The target is [ribosomal protein bS18]-alanine N-acetyltransferase from Pseudomonadota.

Target sequence: MDDAPAIAAMSRVLIEHGLAWSWTEERVERCLRNRDCVVLAARDRRRVIGFAIMEFYAIHAHLNLLAVQPGYQRQGVGRQLLEWLEASARTAGIFKVHLELRAGNAEARKFYERLGFREAGRRPAYYDGREDAVRMLHDLIVTSTSPAERQ

Starting minibinder sequence: SNDELVDVVIEIEPPDEDGWYDTTIIIKDEDGREYRFRFRIRVDGENAEVEFIEADEAPQFENFVQFVIDVIALLIRRGDPVLEWEMRETVR

Structure prediction before any mutation:
């Protein structure tokens, strides 16, 4: 996969807008060599229109990046990327997925909430010491016996 | 362990008149060897019909190929746009 330049550029523009660029091509290349990372790209012919990077740990996974080109948003691309990665996590025996998003990003928050994520904490001054992060968790084991549903 | 870090390309043609999606999975291992699986898939309610056109002998990837088929069937059932996919991941 030689998508690292495109992924790094998309992260800079779509995710890290207004922040110091940390997902450089070199960092993406390290993920491509890491057995515990999944790098996924959706294409429209020759063009990467969306991508995601998920890192697997012993008992959970972390969604590091997910972005969709503006011209392809609201067409299910982001949902497909996430569903693919969560299916991969399940086959690896991982049933908890965590992520962070900027506290001011209400659109991203709604997107993840619709897909089963819930707020699981906050990290003050996480983004360049200036903006809080919202931590979100998706528990891939869905049960009707959850404490909230029993009441 | 028989884990393999692979590059995967998934090419999915738009459906034909009868709802069949011509699909090709290309898996490239760390040694550069390629494995190809071409099939057509149609989703009828909750069932998926799969007809293989070409399949390389690669028992180490049988479960992974079935996993890919299951995800594609889910995406088709939901009525999502049909996309091409490329990924780098460890196959167990």
């Amino acid at each position: 996969m030689d998508d690292a330049p495109a992924i790094a550029a998309m992260s800079r523009v779509l995710i890290e807008h207004g922040l110091a660029w940390s997902w450089t091509e070199e960092r993406v290349e390290r993920c491509l060599r890491n057995r515990d990372c999944v790098v996924l790209a959706a294409r429209d012919r020759r063009r990467v229109i969306g991508f995601a990077i998920m890192e697997f740990y012993a008992i959970h996974a972390h969604l590091n990046l997910l972005a969709v080109q503006p011209g392809y948003q609201r067409q299910g691309v982001g949902r497909q990327l996430l569903e693919w990665l969560e299916a991969s996590a399940r086959t690896a025996g991982i049933f908890k997925v965590h992520l962070e998003l900027r506290a001011g990003n209400a659109e991203a928050r709604k997107f993840y909430e619709r897909l089963g994520f819930r707020e699981a904490g906050r990290r003050p001054a996480y983004y360049d010491g200036r903006e809080d992060a919202v931590r979100m968790l998706h528990d891939l084991i869905v049960t009707s016996t959850s404490p909230a549903e029993r009441q | 362990s028989n884990d393999e870090l692979v590059d995967v390309v998934i090419e999915i043609e738009p459906p034909d008149e009868d709802g069949w999606y011509d699909t090709t999975i290309i898996i490239k291992d760390e040694d550069g060897r390629e494995y190809r699986f071409r099939f057509r898939i149609r989703v009828d309610g909750e069932n998926a019909e799969v007809e293989f056109i070409e399949a390389d002998e690669a028992p180490q990837f049988e479960n992974f190929v079935q996993f890919v088929i299951d995800v594609i069937a889910l995406l088709i059932r939901r009525g999502d746009p049909v996309l091409e996919w490329e990924m780098r991941e460890t196959v167990r």

All structures and outcomes are computed rather than measured, with binding judged by how a model scores the interface.

## Variant 1

The first variant combines p.Asp7Gly, in the binder's first strand, with p.Glu84Gln, in its fifth. Asp7 touches target Met1 and hydrogen-bonds to its backbone, while Glu84 pairs backbone to backbone with target Arg43. The combination is predicted to diminish binding greatly, so the starting design stays. The binder can no longer be placed reliably, leaving no contacts to explain the loss.

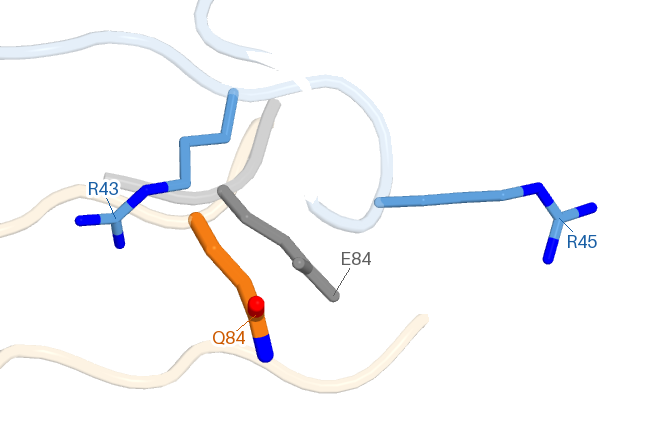
Binder p.Glu84Gln with target Arg43 and Arg45; close-ups show the old side chain gray, the new one orange and target residues blue. Dashes in these pictures mark polar contacts in a single prediction; the description keeps to bonds found in a majority of the models.

## Variant 2

The substitution p.Phe67Gln replaces a ring on the binder's helix that rests against target Ala87, Ser88 and Thr91. Superior by the score, this variant becomes the best design so far. Gln67 still touches Ala87 and now hydrogen-bonds to Ser88 and Thr91, suggesting that an amide suits these hydroxyl-bearing residues better.

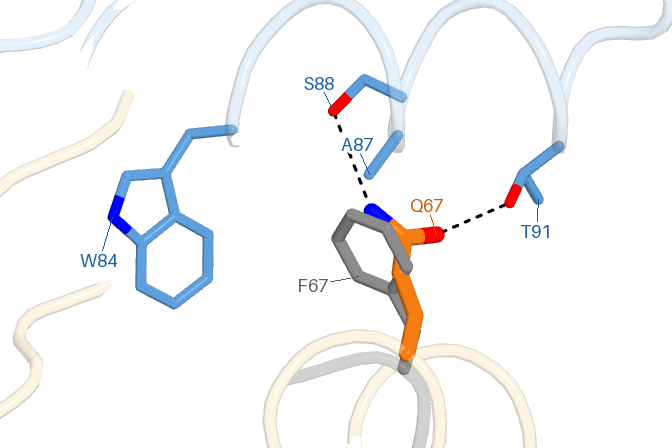
Binder p.Phe67Gln with target Trp84, Ala87, Ser88 and Thr91.

## Variant 3

In the fifth strand, p.Glu89Met replaces a glutamate that touches target Val38 and hydrogen-bonds to target Ser88. Predicted binding is essentially unchanged, and Glu89 stays. Methionine keeps only the Val38 contact, so the hydrogen bond appears dispensable.

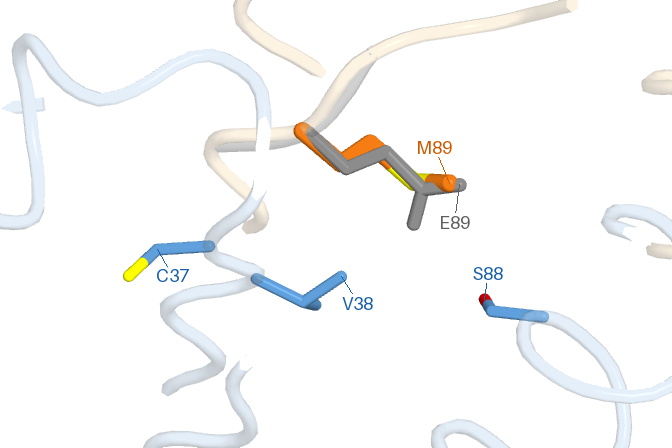
Binder p.Glu89Met with target Cys37, Val38 and Ser88.

## Variant 4

Here p.Arg78Pro, in the helix, accompanies p.Arg92Glu, at the C-terminus. Arg78 forms a salt bridge with target Glu83 and lies against the like-charged Arg79; Arg92 bridges to target Asp36 and touches Ala92. The pair is far inferior by the score and is dropped. Neither new residue holds a stable target contact, and binder Gln67 loses target Ala87 and Thr91. Lost charge pairing and helix distortion by proline could both contribute.

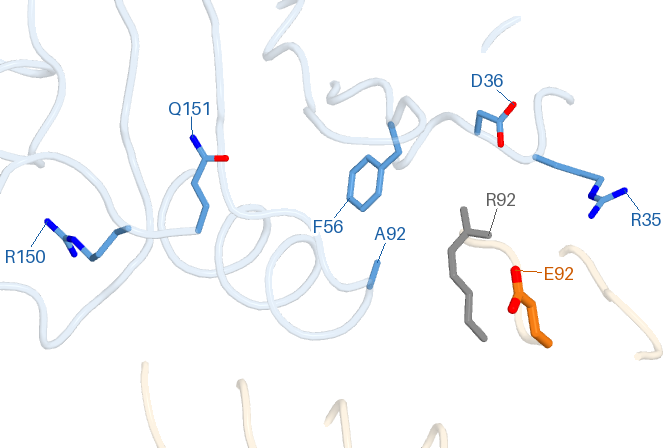
Binder p.Arg92Glu with target residues including Arg35, Asp36 and Ala92.

## Variant 5

With p.Leu5Trp, a first-strand leucine touching target Arg35 becomes a large aromatic residue. The variant is comparable by the score, so leucine remains. Tryptophan spreads across target Arg33, Asn34 and Arg35, but covering this polar stretch apparently adds little.

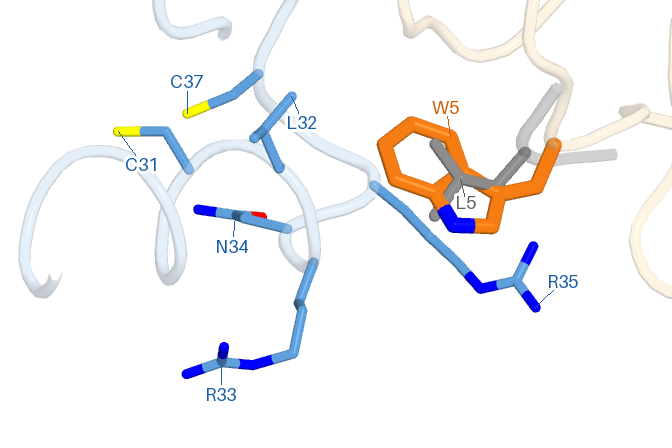
Binder p.Leu5Trp with target residues including Arg33, Asn34 and Arg35.

## Variant 6

Both p.Gln67His and p.Leu74Thr fall in the helix, where Gln67 engages target Ala87, Ser88 and Thr91, and Leu74 only grazes target Glu83. They are predicted to diminish binding and are not retained. His67 touches Ala87 without the hydrogen bonds, and Thr74 has no lasting target contact. The missing bonds are a plausible cause, although threonine is also a poorer helix former than leucine.

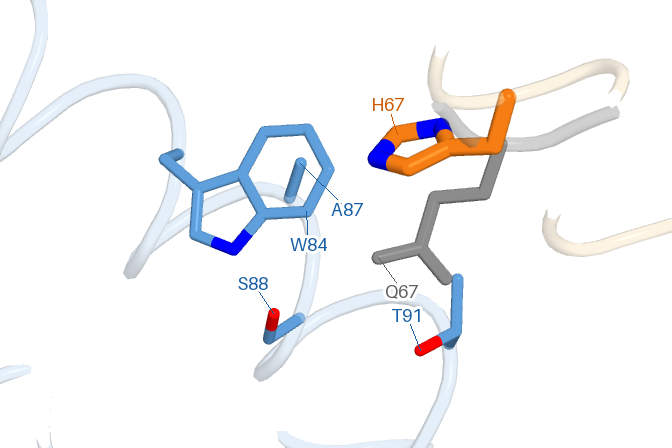
Binder p.Gln67His with target Trp84, Ala87, Ser88 and Thr91.

## Variant 7

The substitution p.Glu89Phe again removes the strand glutamate that contacts target Val38 and Ser88. The result is inferior by the score, and Glu89 stays. Phenylalanine keeps Val38 and loses the Ser88 bond, while binder Asp80 loses its contact with target Gln80. Since methionine gives up the same bond without penalty, the ring's rigid bulk is the likelier cause.

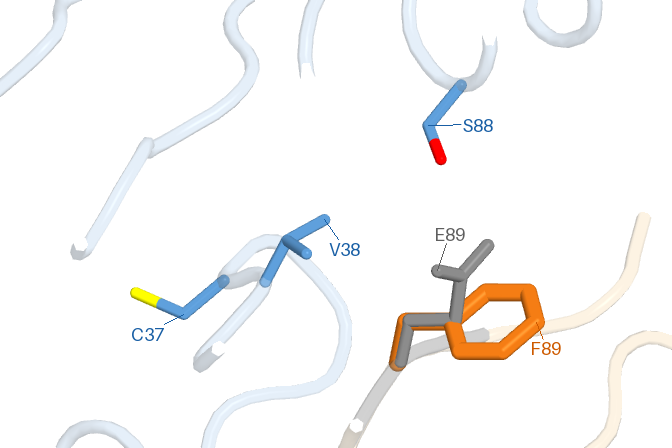
Binder p.Glu89Phe with target Cys37, Val38 and Ser88.

## Variant 8

In the first strand, p.Asp7Phe replaces the aspartate that hydrogen-bonds to the backbone of target Met1. The change is predicted to diminish binding and is set aside. Phenylalanine rests against Met1, but this packing seemingly cannot compensate for the lost polar interaction.

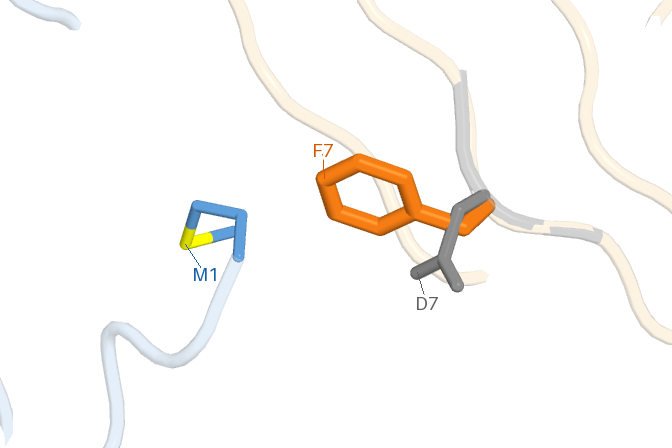
Binder p.Asp7Phe with target Met1.

## Variant 9

This variant pairs p.Val71Ile with p.Arg78Lys in the helix. Val71 touches target Trp84, while Arg78 contacts target Arg79 and bridges to Glu83. By the score it is far inferior to the best design so far, which stands. Ile71 reaches both Trp84 and Ala87, Lys78 keeps the salt bridge, and binder Gln67 loses Ala87. Crowding or lysine's shorter reach may matter, but the contacts do not readily explain so large a loss.

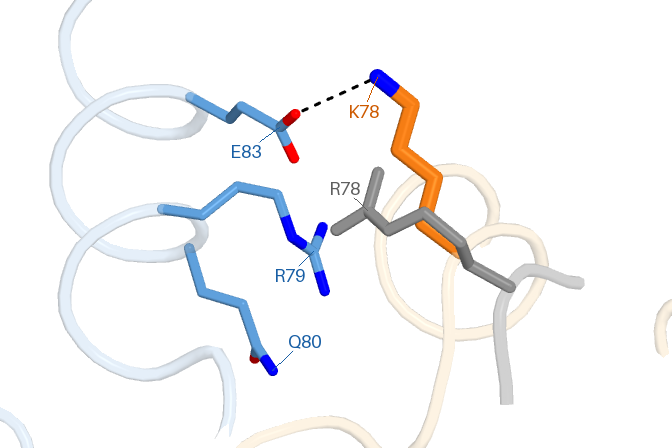
Binder p.Arg78Lys with target Arg79, Gln80 and Glu83.

## Variant 10

The substitution p.Met87Tyr alters a fifth-strand residue nestled against target Leu40 and Trp84. It is predicted to diminish binding sharply, and methionine is kept. Tyrosine retains Leu40 but loses Trp84, suggesting that this hydrophobic site accommodates a flexible chain better than a rigid ring with a polar tip.

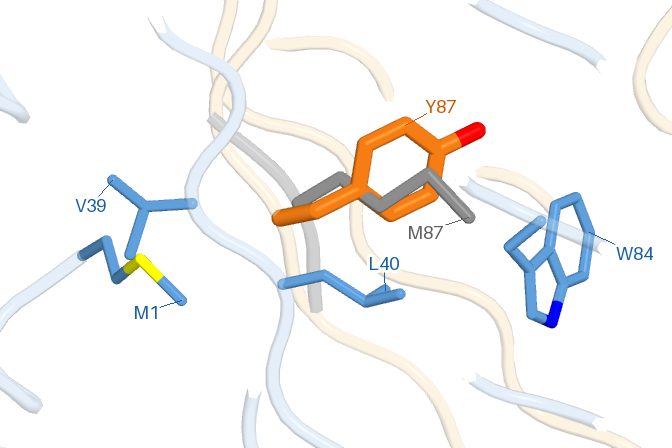
Binder p.Met87Tyr with target Met1, Val39, Leu40 and Trp84.

## Variant 11

In the loop after the helix, p.Pro81Tyr replaces a proline that brushes target Gln75 and Gln80. This variant is far inferior by the score and is discarded. Tyrosine touches and hydrogen-bonds to target Gln75, but binder Leu83 loses target Val77, and binder Asp7 loses its bond to target Met1. Proline's rigidity may hold the loop in a shape that supports other contacts.

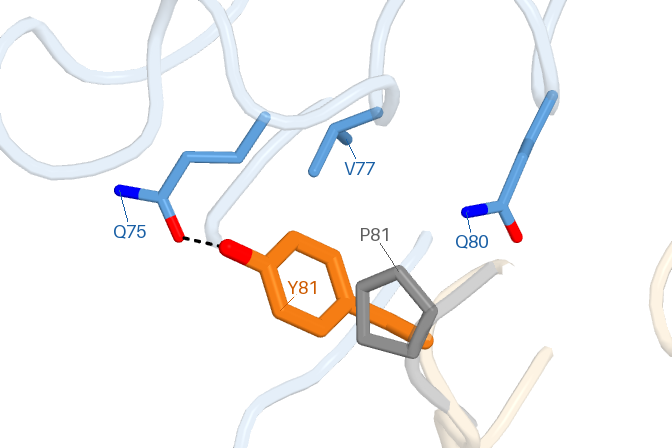
Binder p.Pro81Tyr with target Gln75, Val77 and Gln80.

## Variant 12

Here p.Leu75Gln, in the helix, joins p.Glu84Gln, in the fifth strand. Leu75 lies against target Gln80 and Trp84, and Glu84 pairs with the backbone of target Arg43. Together they are predicted to boost binding, and both join Gln67 in the best design so far. Binder Gln75 hydrogen-bonds to target Glu83 and to the backbone and side chain of target Gln80. Binder Gln84 keeps the backbone pairing and adds packing against Arg43. Better polar matching probably helps, though neither substitution is tested alone. The tolerance of Gln84 here also points tentatively to p.Asp7Gly as the liability in variant 1.

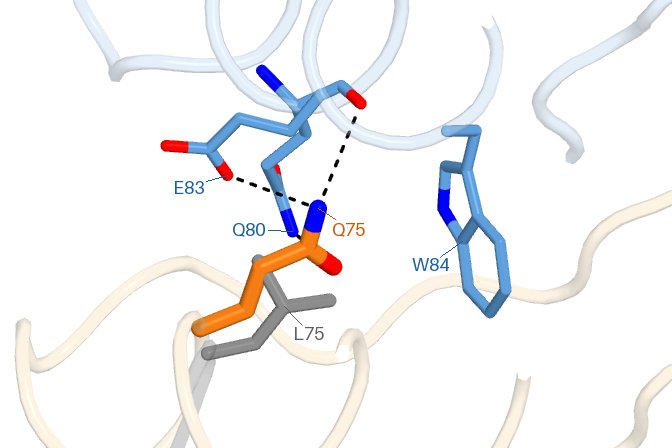
Binder p.Leu75Gln with target Gln80, Glu83 and Trp84.

## Variant 13

With p.Leu5Glu, an acid replaces the first-strand leucine beside target Arg35. Predicted binding stays about level, and the substitution is not adopted. Glutamate keeps the contact and adds a salt bridge to Arg35, whose benefit may be offset by the cost of shedding water.

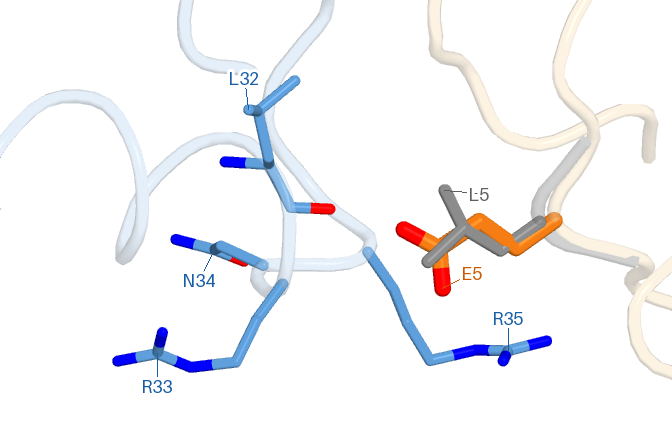
Binder p.Leu5Glu with target Leu32, Arg33, Asn34 and Arg35.

## Variant 14

The same leucine, still touching target Arg35, is exchanged in p.Leu5Tyr. The variant is neither clearly superior nor inferior by the score, so Leu5 remains. Tyrosine covers target Arg33 to Arg35 and hydrogen-bonds to the backbones of target Cys31, Leu32 and Asn34, while binder Arg92 loses its bridge to target Asp36. Extra contacts from this position again seem to bring no net gain.

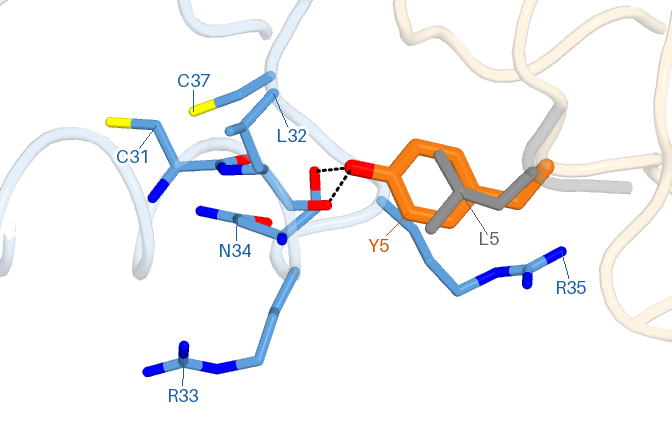
Binder p.Leu5Tyr with target Cys31 to Arg35 and Cys37.

## Variant 15

In a binder loop, p.Glu30Asp shortens a side chain that forms a salt bridge with target Arg35. Predicted binding is much the same, and Glu30 stays. Aspartate makes no persistent target contact, and the bridge from binder Arg92 to target Asp36 also disappears, suggesting that neither charge pair contributes much.

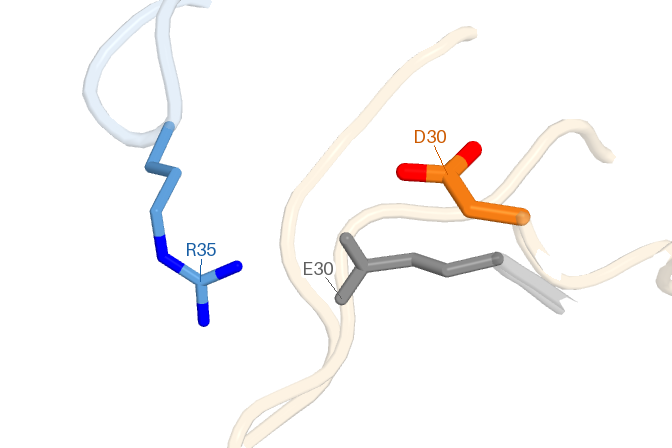
Binder p.Glu30Asp with target Arg35.

## What the predictions favor

The best design overall is variant 12, carrying p.Phe67Gln, p.Leu75Gln and p.Glu84Gln. It is far superior to the start by the score, and its interface is predicted with confidence.

Final sequence: SNDELVDVVIEIEPPDEDGWYDTTIIIKDEDGREYRFRFRIRVDGENAEVEFIEADEAPQFENFVQQVIDVIALQIRRGDPVLQWEMRETVR

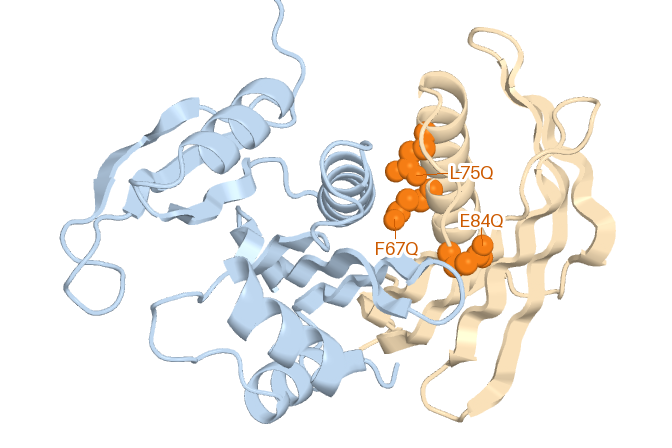
The final complex, with the target pale blue, the binder pale orange and side chains that differ from the start as orange spheres.

The predictions favor a binder that pairs a strand with the target's backbone at Val39, Ala41 and Arg43 and lays a helix along target Gln80 to Thr91. At the center, hydrophobic binder residues Ile10, Val68, Val71, Ile72, Trp85 and Met87 surround target Trp84. Beside this core, glutamine is favored at binder position 67, facing target Ser88 and Thr91. It is also favored jointly at positions 75 and 84, the former facing target Gln80 and Glu83 and the latter Arg43.

Elsewhere in the binder, the predictions favor a hydrogen-bonding aspartate at 7, proline at 81 and flexible side chains at 87 and 89; the aromatic replacements tried at these positions all diminish predicted binding. Arg78, opposite target Glu83, is prudent to keep, although it is only changed in combination. Added bulk or charge pairing around target Arg33 to Arg35 offers no predicted advantage.